The target is an Hpt (histidine phosphotransfer) domain protein from Lysobacter. The site is an almost entirely helical surface, where leucines, valines and alanines lie among polar and charged side chains, several of them arginines. The binder is a helical miniprotein of 72 residues.

Target sequence: MKTPGFEPLSRLLRGDAARVRRVLEVFARCTGEDLQQLDRAWASRDWATIGALTHKMKSGCLQIGETSAAEGLASIEREVSAGSADDTLGRIFATTRDELDGVMMRVIAYLAYPDEAGEA

Starting binder sequence: MKFSDLTEEELAEILDEALDNPSEIKEILEKYEDPEIREELSELAKAQEKFGFNNEWLIAQVLLKFIDKAQN

A model of the two together, with the target as the first chain:
């Protein structure tokens, strides 16, 4: 049984499990750093950094099939670009940030399993 | 040489090389005369310099994008 998850990335890479894992390892490391920086940027209202980080992470989430997180990131990017720093942005950020924790947990769980047949 | 001359498998091999040699990937990609790749790399380099983003994932993203284009 193959490891479940990340079907769009696996399909893109022709089912090459080793390559999928290598890409996800890089994604997890870099996105973990991005999330730390995003939290700091949010606390300091550094809109330029928030916009750049959400743009970067949106692309990554789309590539691994995390569409809901990508939509949230796109919404943050759009509101920041429009100069809208209101309560709506605060709600979208909180929801999206929570979804990104979910993305990270799923990637880390995937990487914790061996790439061989077995139970979940 | 141009990305239009590369097969999907050749692009995937470039991805492997990029993941193995992240410090060399810019030079690897600059061999290819592709204005879109150059623009993407330029934008990512500016973001890395300005915000300190890890360049390794950004370069992988560019390659995955072009692999996707080769399939369509």
């Amino acid at each position: 049984m193959k490891t479940p998850g990340f079907e769009p990335l696996s399909r893109l890479l022709r089912g090459d499990a080793a390559r999928v894992r290598r890409v996800l390892e890089v994604f997890a490391r870099c996105t973990g750093e991005d999330l730390q920086q995003l939290d700091r940027a949010w606390a300091s209202r550094d809109w330029a950094t928030i916009g750049a980080l959400t743009h970067k992470m949106k692309s990554g989430c789309l590539q691994i099939g995390e569409t809901s997180a990508a939509e949230g990131l796109a919404s943050i990017e759009r509101e920041v670009s429009a100069g809208s720093a209101d309560d709506t942005l605060g709600r979208i950020f909180a929801t999206t940030r929570d979804e990104l924790d979910g993305v990270m947990m799923r990637v880390i769980a995937y990487l914790a399993y061996p790439d061989e047949a077995g139970e979940a | 040489m141009k990305f239009s001359d590369l097969t999907e498998e050749e692009l995937a091999e470039i991805l492997d090389e990029a993941l193995d040699n992240p410090s060399e990937i810019k030079e690897i990609l600059e061999k290819y005369e592709d204005p879109e790749i150059r623009e993407e790399l330029s934008e990512l380099a500016k973001a890395q310099e300005k915000f300190g983003f890890n360049n390794e994932w950004l370069i992988a993203q560019v390659l995955l994008k072009f692999i996707d284009k080769a399939q369509n």

All structures and outcomes described here are computed predictions, and none has been checked by measurement. The starting binder meets the target through helix 1, helix 3, the following loop and helix 4. Each design is made from the template, the best binder so far, and compared with it. The starting binder is the first template, and edits always refer to binder residues.

The first design combines F53->L, W57->Q and Q71->N. In the template, loop residue F53 rests against target Q37, A52, L53 and K56. On helix 4, W57 covers target V23, V26, F27, C30 and G60, while Q71 hydrogen-bonds to the backbone of target L12. The predicted effect is strongly negative, and the binder can no longer be placed reliably. Losing the broad tryptophan ring from a nonpolar patch is a plausible cause, although the three edits cannot be separated.

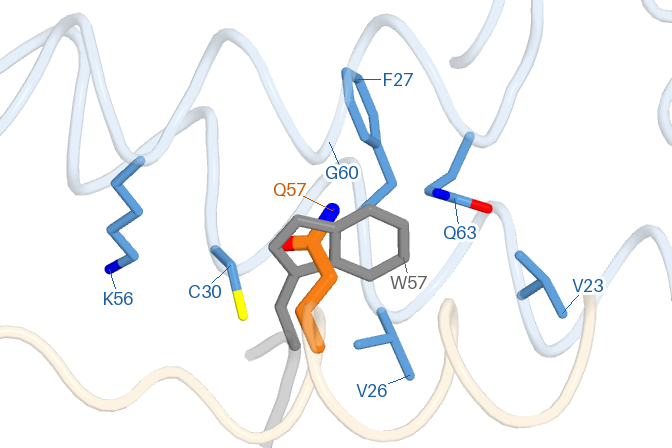
Binder edit W57->Q near target V23, V26, F27, C30 and G60, with the old side chain in gray, the new one in orange and target residues in blue. In every panel, a dashed line is a polar contact in that particular model; the discussion ignores those that don't recur across predictions.

A12->I enlarges a helix 1 residue that only grazes target R19. The edit is predicted to be neutral and is not kept. Isoleucine does lie against R19, but binder E8 stops packing against target R14, and the backbone of binder L19 loses its hydrogen bond to target R22. The gain and the losses may cancel.

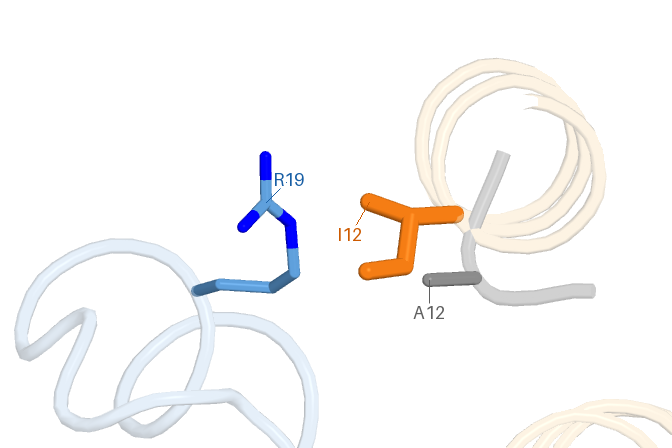
Binder edit A12->I beside target R19.

Q71->M removes the amide that bonds to the backbone of target L12. Computed binding stays about level, so the template stands. Methionine makes nonpolar contact with the same leucine, which suggests that packing can substitute for this hydrogen bond near the binder's end.

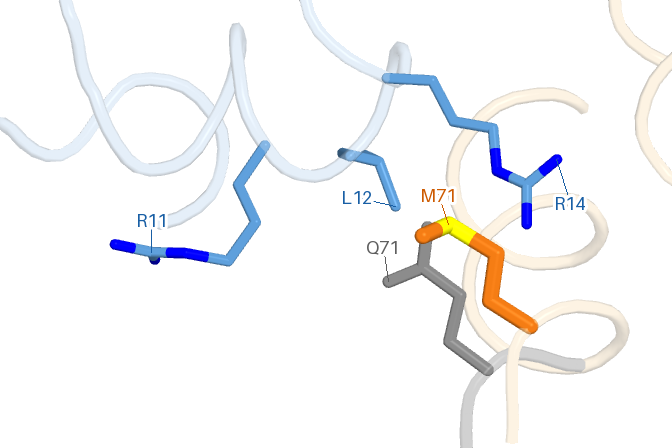
Binder edit Q71->M with target R11, L12 and R14.

On helix 1, D16->N alters an aspartate that forms a salt bridge with target R19. Computed binding goes down sharply, and no dependable complex emerges. Asparagine has nearly the size and shape of aspartate but no charge, so the attraction between carboxylate and arginine is probably what this position supplies.

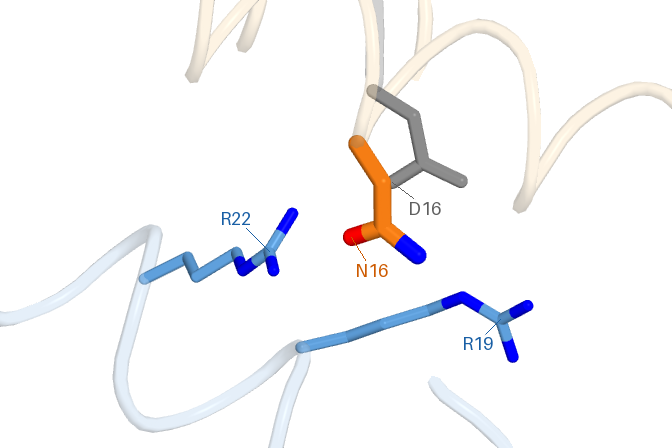
Binder edit D16->N facing target R19 and R22.

L58->I moves the branch point of a helix 4 side chain that touches target K56. The predicted effect is negligible, and the template keeps its leucine. Isoleucine touches K56 too, so this contact seems indifferent to the choice between the two shapes.

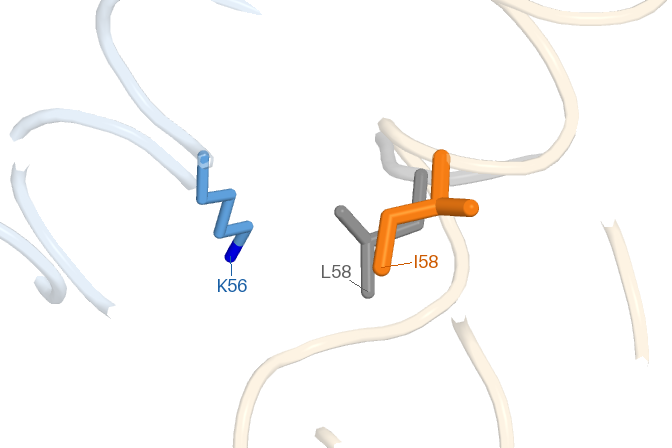
Binder edit L58->I next to target K56.

E8->L replaces a helix 1 glutamate that both lies along target R14 and pairs with its charge. This is predicted to be deleterious. Leucine preserves the packing but cannot form the salt bridge, which implies that nonpolar contact alone is a poorer match for this arginine.

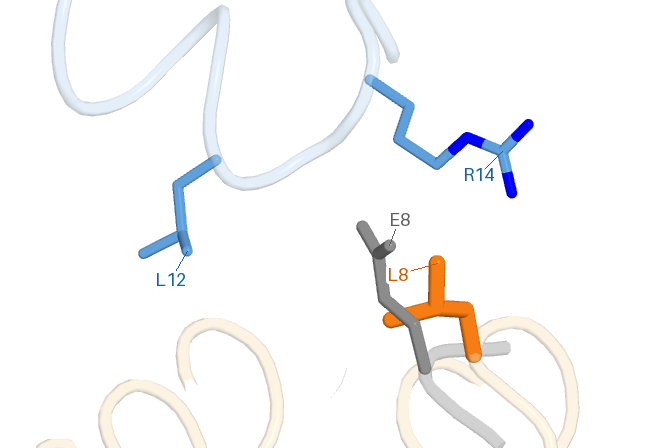
Binder edit E8->L with target L12 and R14.

In the loop, F53->Y adds a hydroxyl to the ring that meets target Q37, A52, L53 and K56. Computed binding goes up, and this design becomes the template. Tyrosine retains only the contact with K56. Binder F51 shifts from target A48 to pack against target Q37 and L53, and binder Q61 gains a hydrogen bond to target S59, while binder L58 and L64 release target K56 and Q63, respectively. The benefit may come from this wider resettling, since the tyrosine itself touches less of the target.

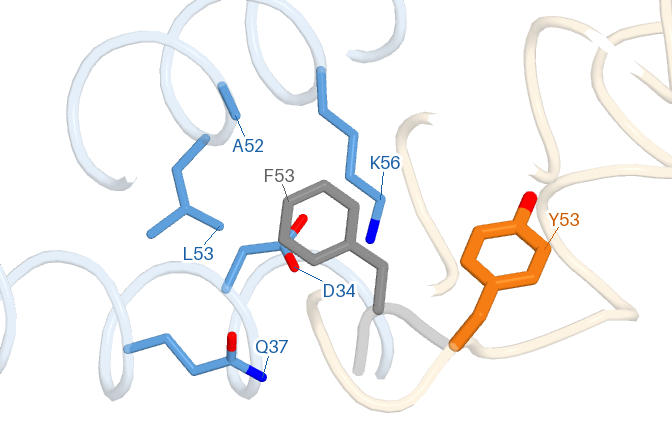
Binder edit F53->Y among target Q37, A52, L53 and K56.

The next design makes Q48->N, F51->H and Q71->V. On helix 3, Q48 touches target K56, and F51 lies against target Q37, T49, A52 and L53, with its backbone bonded to Q37. Q71 contacts target R14 and the backbone of target L12. Together the edits are predicted to be highly deleterious, leaving the binding mode uncertain. A smaller, more polar histidine may suit the phenylalanine's surroundings poorly, but the other edits could share the responsibility.

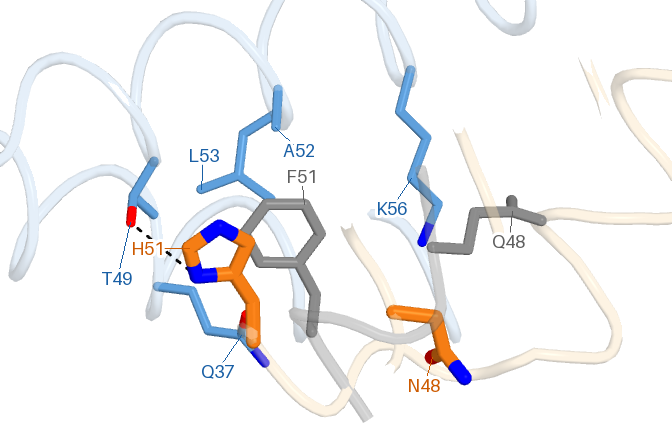
Binder edits F51->H and Q48->N with target Q37, T49, A52, L53 and K56.

A12->I is now made on the tyrosine-bearing template, where the alanine already sits against target R19. The predicted effect is negative. Isoleucine keeps that contact and binder L15 joins it, but binder D16 no longer packs against R19, nor binder E8 and Q71 against target R14. Extra bulk may disturb neighbours that are already well seated. An edit that is neutral on one template can thus carry a cost on another.

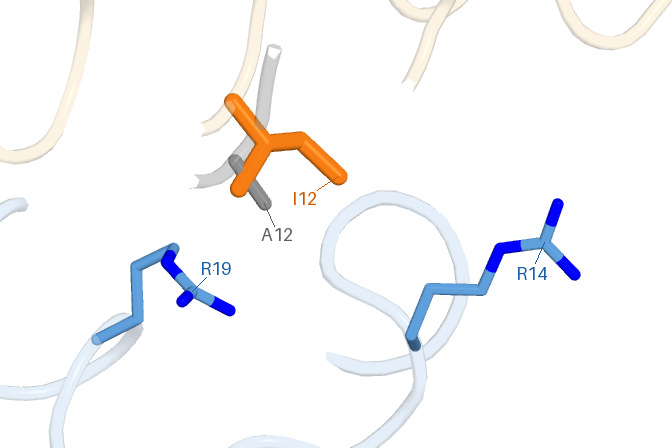
Binder edit A12->I with target R14 and R19.

Another design joins A12->G, L64->D and Q71->E. In the template, A12 touches target R19, L64 on helix 4 nestles among target L9, L12 and L13, and Q71 meets target L12 and R14. Computed binding drops steeply, with no credible arrangement of the two chains. A charge among leucines is a likely liability, and glycine may also loosen helix 1, but this design does not distinguish the contributions.

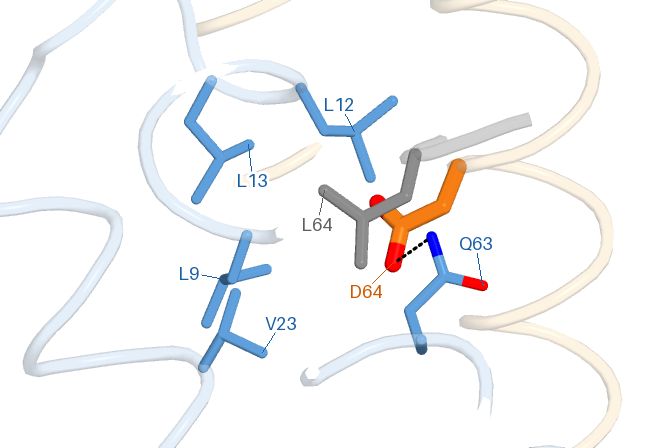
Binder edit L64->D among target L9, L12 and L13.

D16->Y, E56->L and D68->N each remove a negative charge. D16 pairs with target R19, while on helix 4, E56 pairs with target R29 and touches target V26, and D68 rests on target L12. The predicted effect is large and negative, and the model finds no convincing fit. Neither tyrosine nor leucine can sustain a salt bridge. The result agrees with that of D16->N, but does not establish what the other two edits cost.

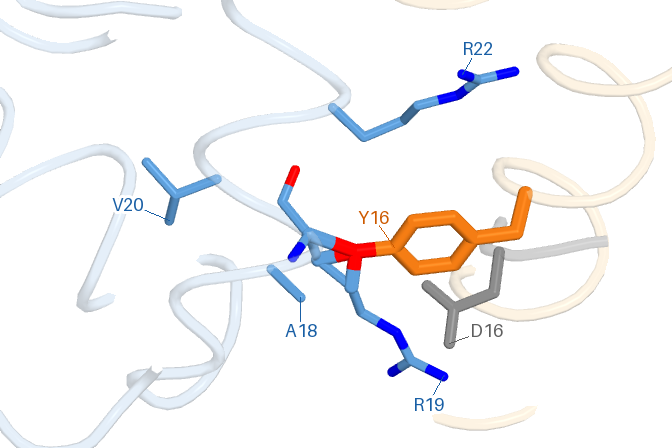
Binder edit D16->Y near target R19 and R22.

D68->R, made alone, reverses the charge of the residue resting on target L12. It is predicted to be neutral and is not carried forward. Arginine still touches L12 and adds a hydrogen bond to target Q63, while binder Q61 loses its own hydrogen bonds to that glutamine. One partner appears simply to replace another, and a negative charge seems unnecessary here.

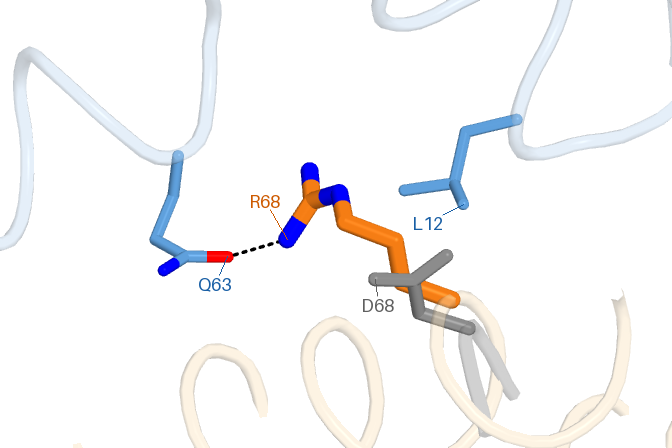
Binder edit D68->R with target L12 and Q63.

L64->D is next made by itself, at the leucine that contacts target L9, L12 and L13. Computed binding goes far down, and the binder has no reliable position on the target. This edit is therefore enough to cause a loss like that of the earlier combination containing it. Aspartate would have to shed water to enter the leucine cluster, which offers it no compensating polar partner, and that is the likely penalty.

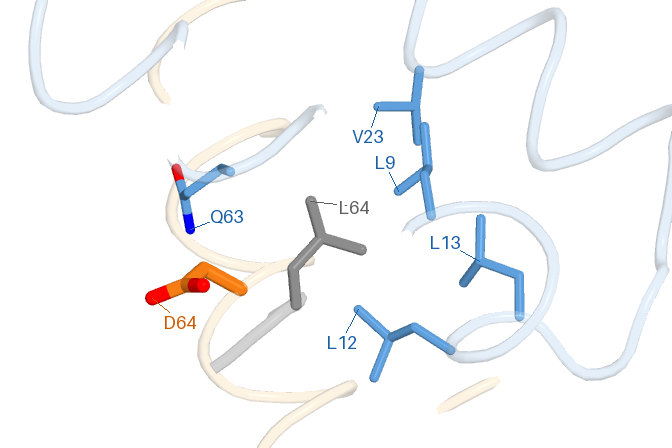
Binder edit L64->D, laid onto the earlier design's pose, with target L9, L12, L13, V23 and Q63.

One turn along helix 4, I67->F puts an aromatic ring in place of an isoleucine touching target L12. The edit is predicted to be severely deleterious. No trustworthy complex is available to show why, but the longer, rigid ring may not fit against the target or within the binder's own fold. Hydrophobic character alone appears insufficient here.

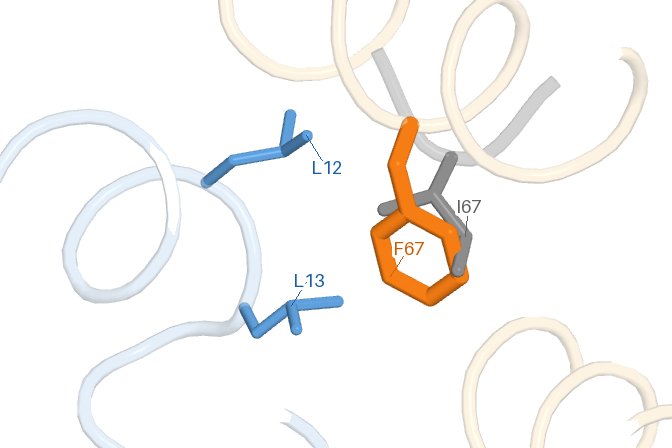
Binder edit I67->F beside target L12 and L13.

L19->F, Q48->K and Q61->A are made together. L19 on helix 1 leans on target R22 and bonds to it through the backbone, Q48 touches target K56, and Q61 on helix 4 hydrogen-bonds to target S59 and Q63. Computed binding falls a long way, and the docking is unresolved. Alanine cannot make the glutamine's side-chain hydrogen bonds, and the new lysine may repel target K56, though no single edit can be blamed.

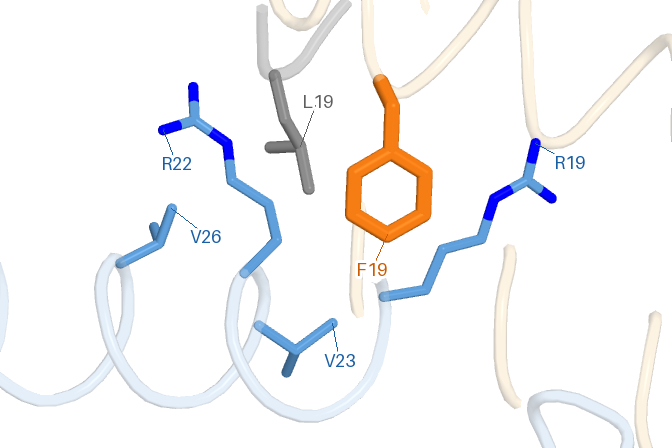
Binder edit L19->F with target R19, R22, V23 and V26.

A12->E, D16->A and D68->Q change both helix 1 and helix 4. A12 and D16 lie against target R19, the aspartate forming a salt bridge, and D68 touches target L12. The predicted effect is strongly negative, again without a well-defined complex. Every design that removes D16 fares this way, and here a glutamate one turn away apparently cannot take over its role.

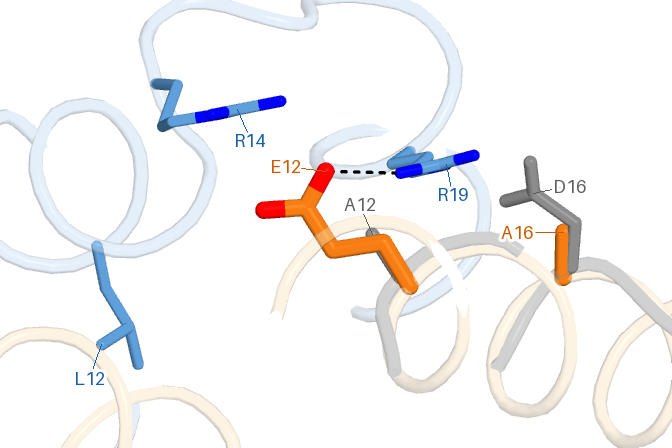
Binder edits A12->E and D16->A near target L12, R14 and R19.

The next design combines S23->E, Y53->L and L58->Q. In the template, Y53 touches target K56, whereas S23 on helix 2 and L58 have no lasting contact with the target. The combination is predicted to be beneficial, and all three edits pass into the new template. Binder L53 settles against target A52 and L53, binder Q58 takes up the contact with target K56, and binder E23 still has no steady partner. Elsewhere, binder L19 reaches target V26 and the backbone of binder D16 bonds to target R22. Binder F51 moves from target Q37 and L53 back to A48, and binder Q61 loses its backbone bond to target Q63.

A plausible reading is that leucine suits the small nonpolar patch while glutamine suits the lysine's more polar surroundings, but the credit belongs to the set. The result also shows that leucine can be accommodated at binder position 53, which adds to the suspicion on W57->Q in the first design.

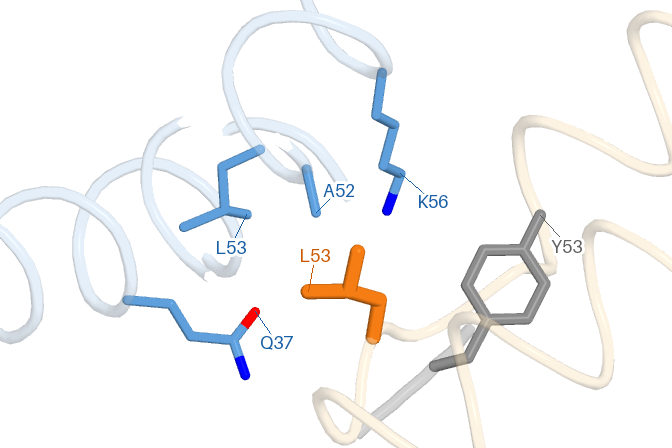
Binder edit Y53->L, with the old binder laid onto the new pose, among target Q37, A52, L53 and K56.

L15->Y enlarges a helix 1 residue that contacts target R19. Computed binding goes down markedly. Tyrosine reaches target L13 as well as R19, and binder P22 and L64 gain contacts with target V26 and V23, respectively. However, the salt bridge from binder E8 to target R14 is lost, along with the backbone bond from binder D16 to target R22 and the contact of binder L19 with target V26. The ring probably displaces helix 1, at a cost that the added packing does not repay.

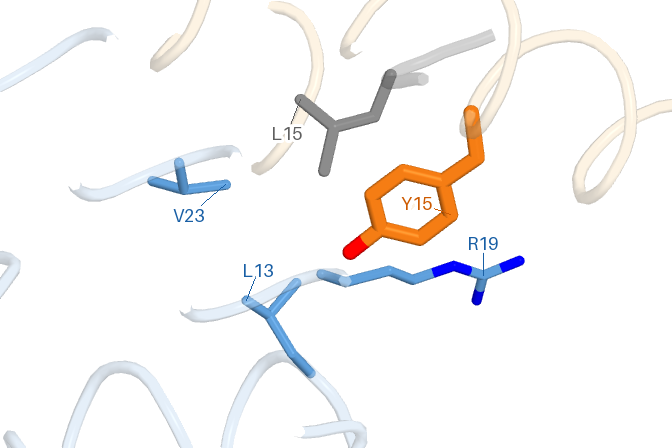
Binder edit L15->Y with target L13, R19 and V23.

L19->F is made alone, at a leucine that now lies against target R22, V23 and V26. The predicted effect is positive, and the design becomes the template. Phenylalanine keeps these contacts and bonds through its backbone to R22. Binder L15 gains contact with target L13, and binder P22 with target V26. In exchange, binder D16 loses its backbone bond to target R22, and binder E56 and I67 part from target V26 and L12, respectively. The ring likely covers the valines and the arginine's aliphatic stem more fully. Its earlier appearance in a much poorer design may reflect the accompanying edits or the different template.

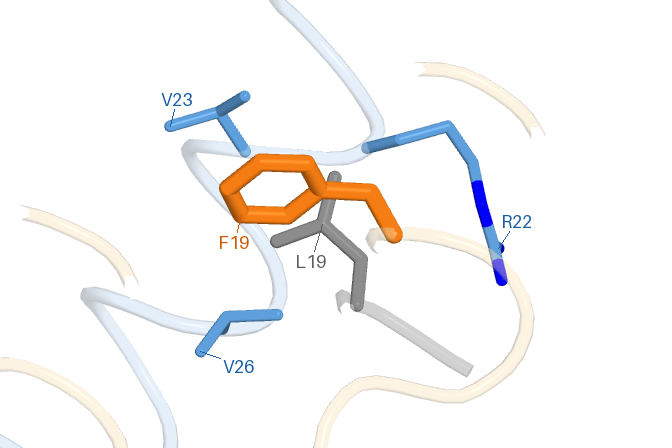
Binder edit L19->F against target R22, V23 and V26.

This design is the best overall. It differs from the start by L19->F, S23->E, F53->L and L58->Q, its computed binding is far better, and its interface is predicted with confidence.

Final binder sequence: MKFSDLTEEELAEILDEAFDNPEEIKEILEKYEDPEIREELSELAKAQEKFGLNNEWQIAQVLLKFIDKAQN

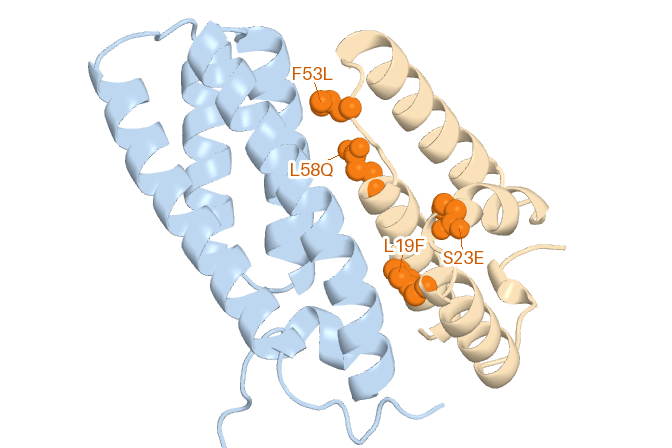
The whole final complex, with the target in pale blue, the binder in pale orange and side chains that differ from the start as orange spheres.

Against this target, the predictions favor a nonpolar centre bordered by acidic residues. In the centre, binder W57 spreads over target V23, V26, F27, C30 and G60, although it is only ever edited in company. Binder position 19 prefers phenylalanine to leucine beside the same valines, and position 64 calls for a nonpolar side chain against target L12. At the border, binder D16 and E8 should keep their charges opposite target R19 and R14. Binder D20 and E56 form similar pairs with target R22 and R29, but are not tested individually.

The best model also places binder F51 and L53 on target A48, A52 and L53, binder Q58 beside target K56, and binder Q61 in hydrogen bonds with target S59 and Q63. Binder positions 58, 68 and 71 tolerate some variation. The predictions disfavor neutralizing binder E8 or D16, putting an acid into the target's leucine cluster, and adding bulk at binder positions 12, 15 and 67, even where the larger side chain makes a new contact.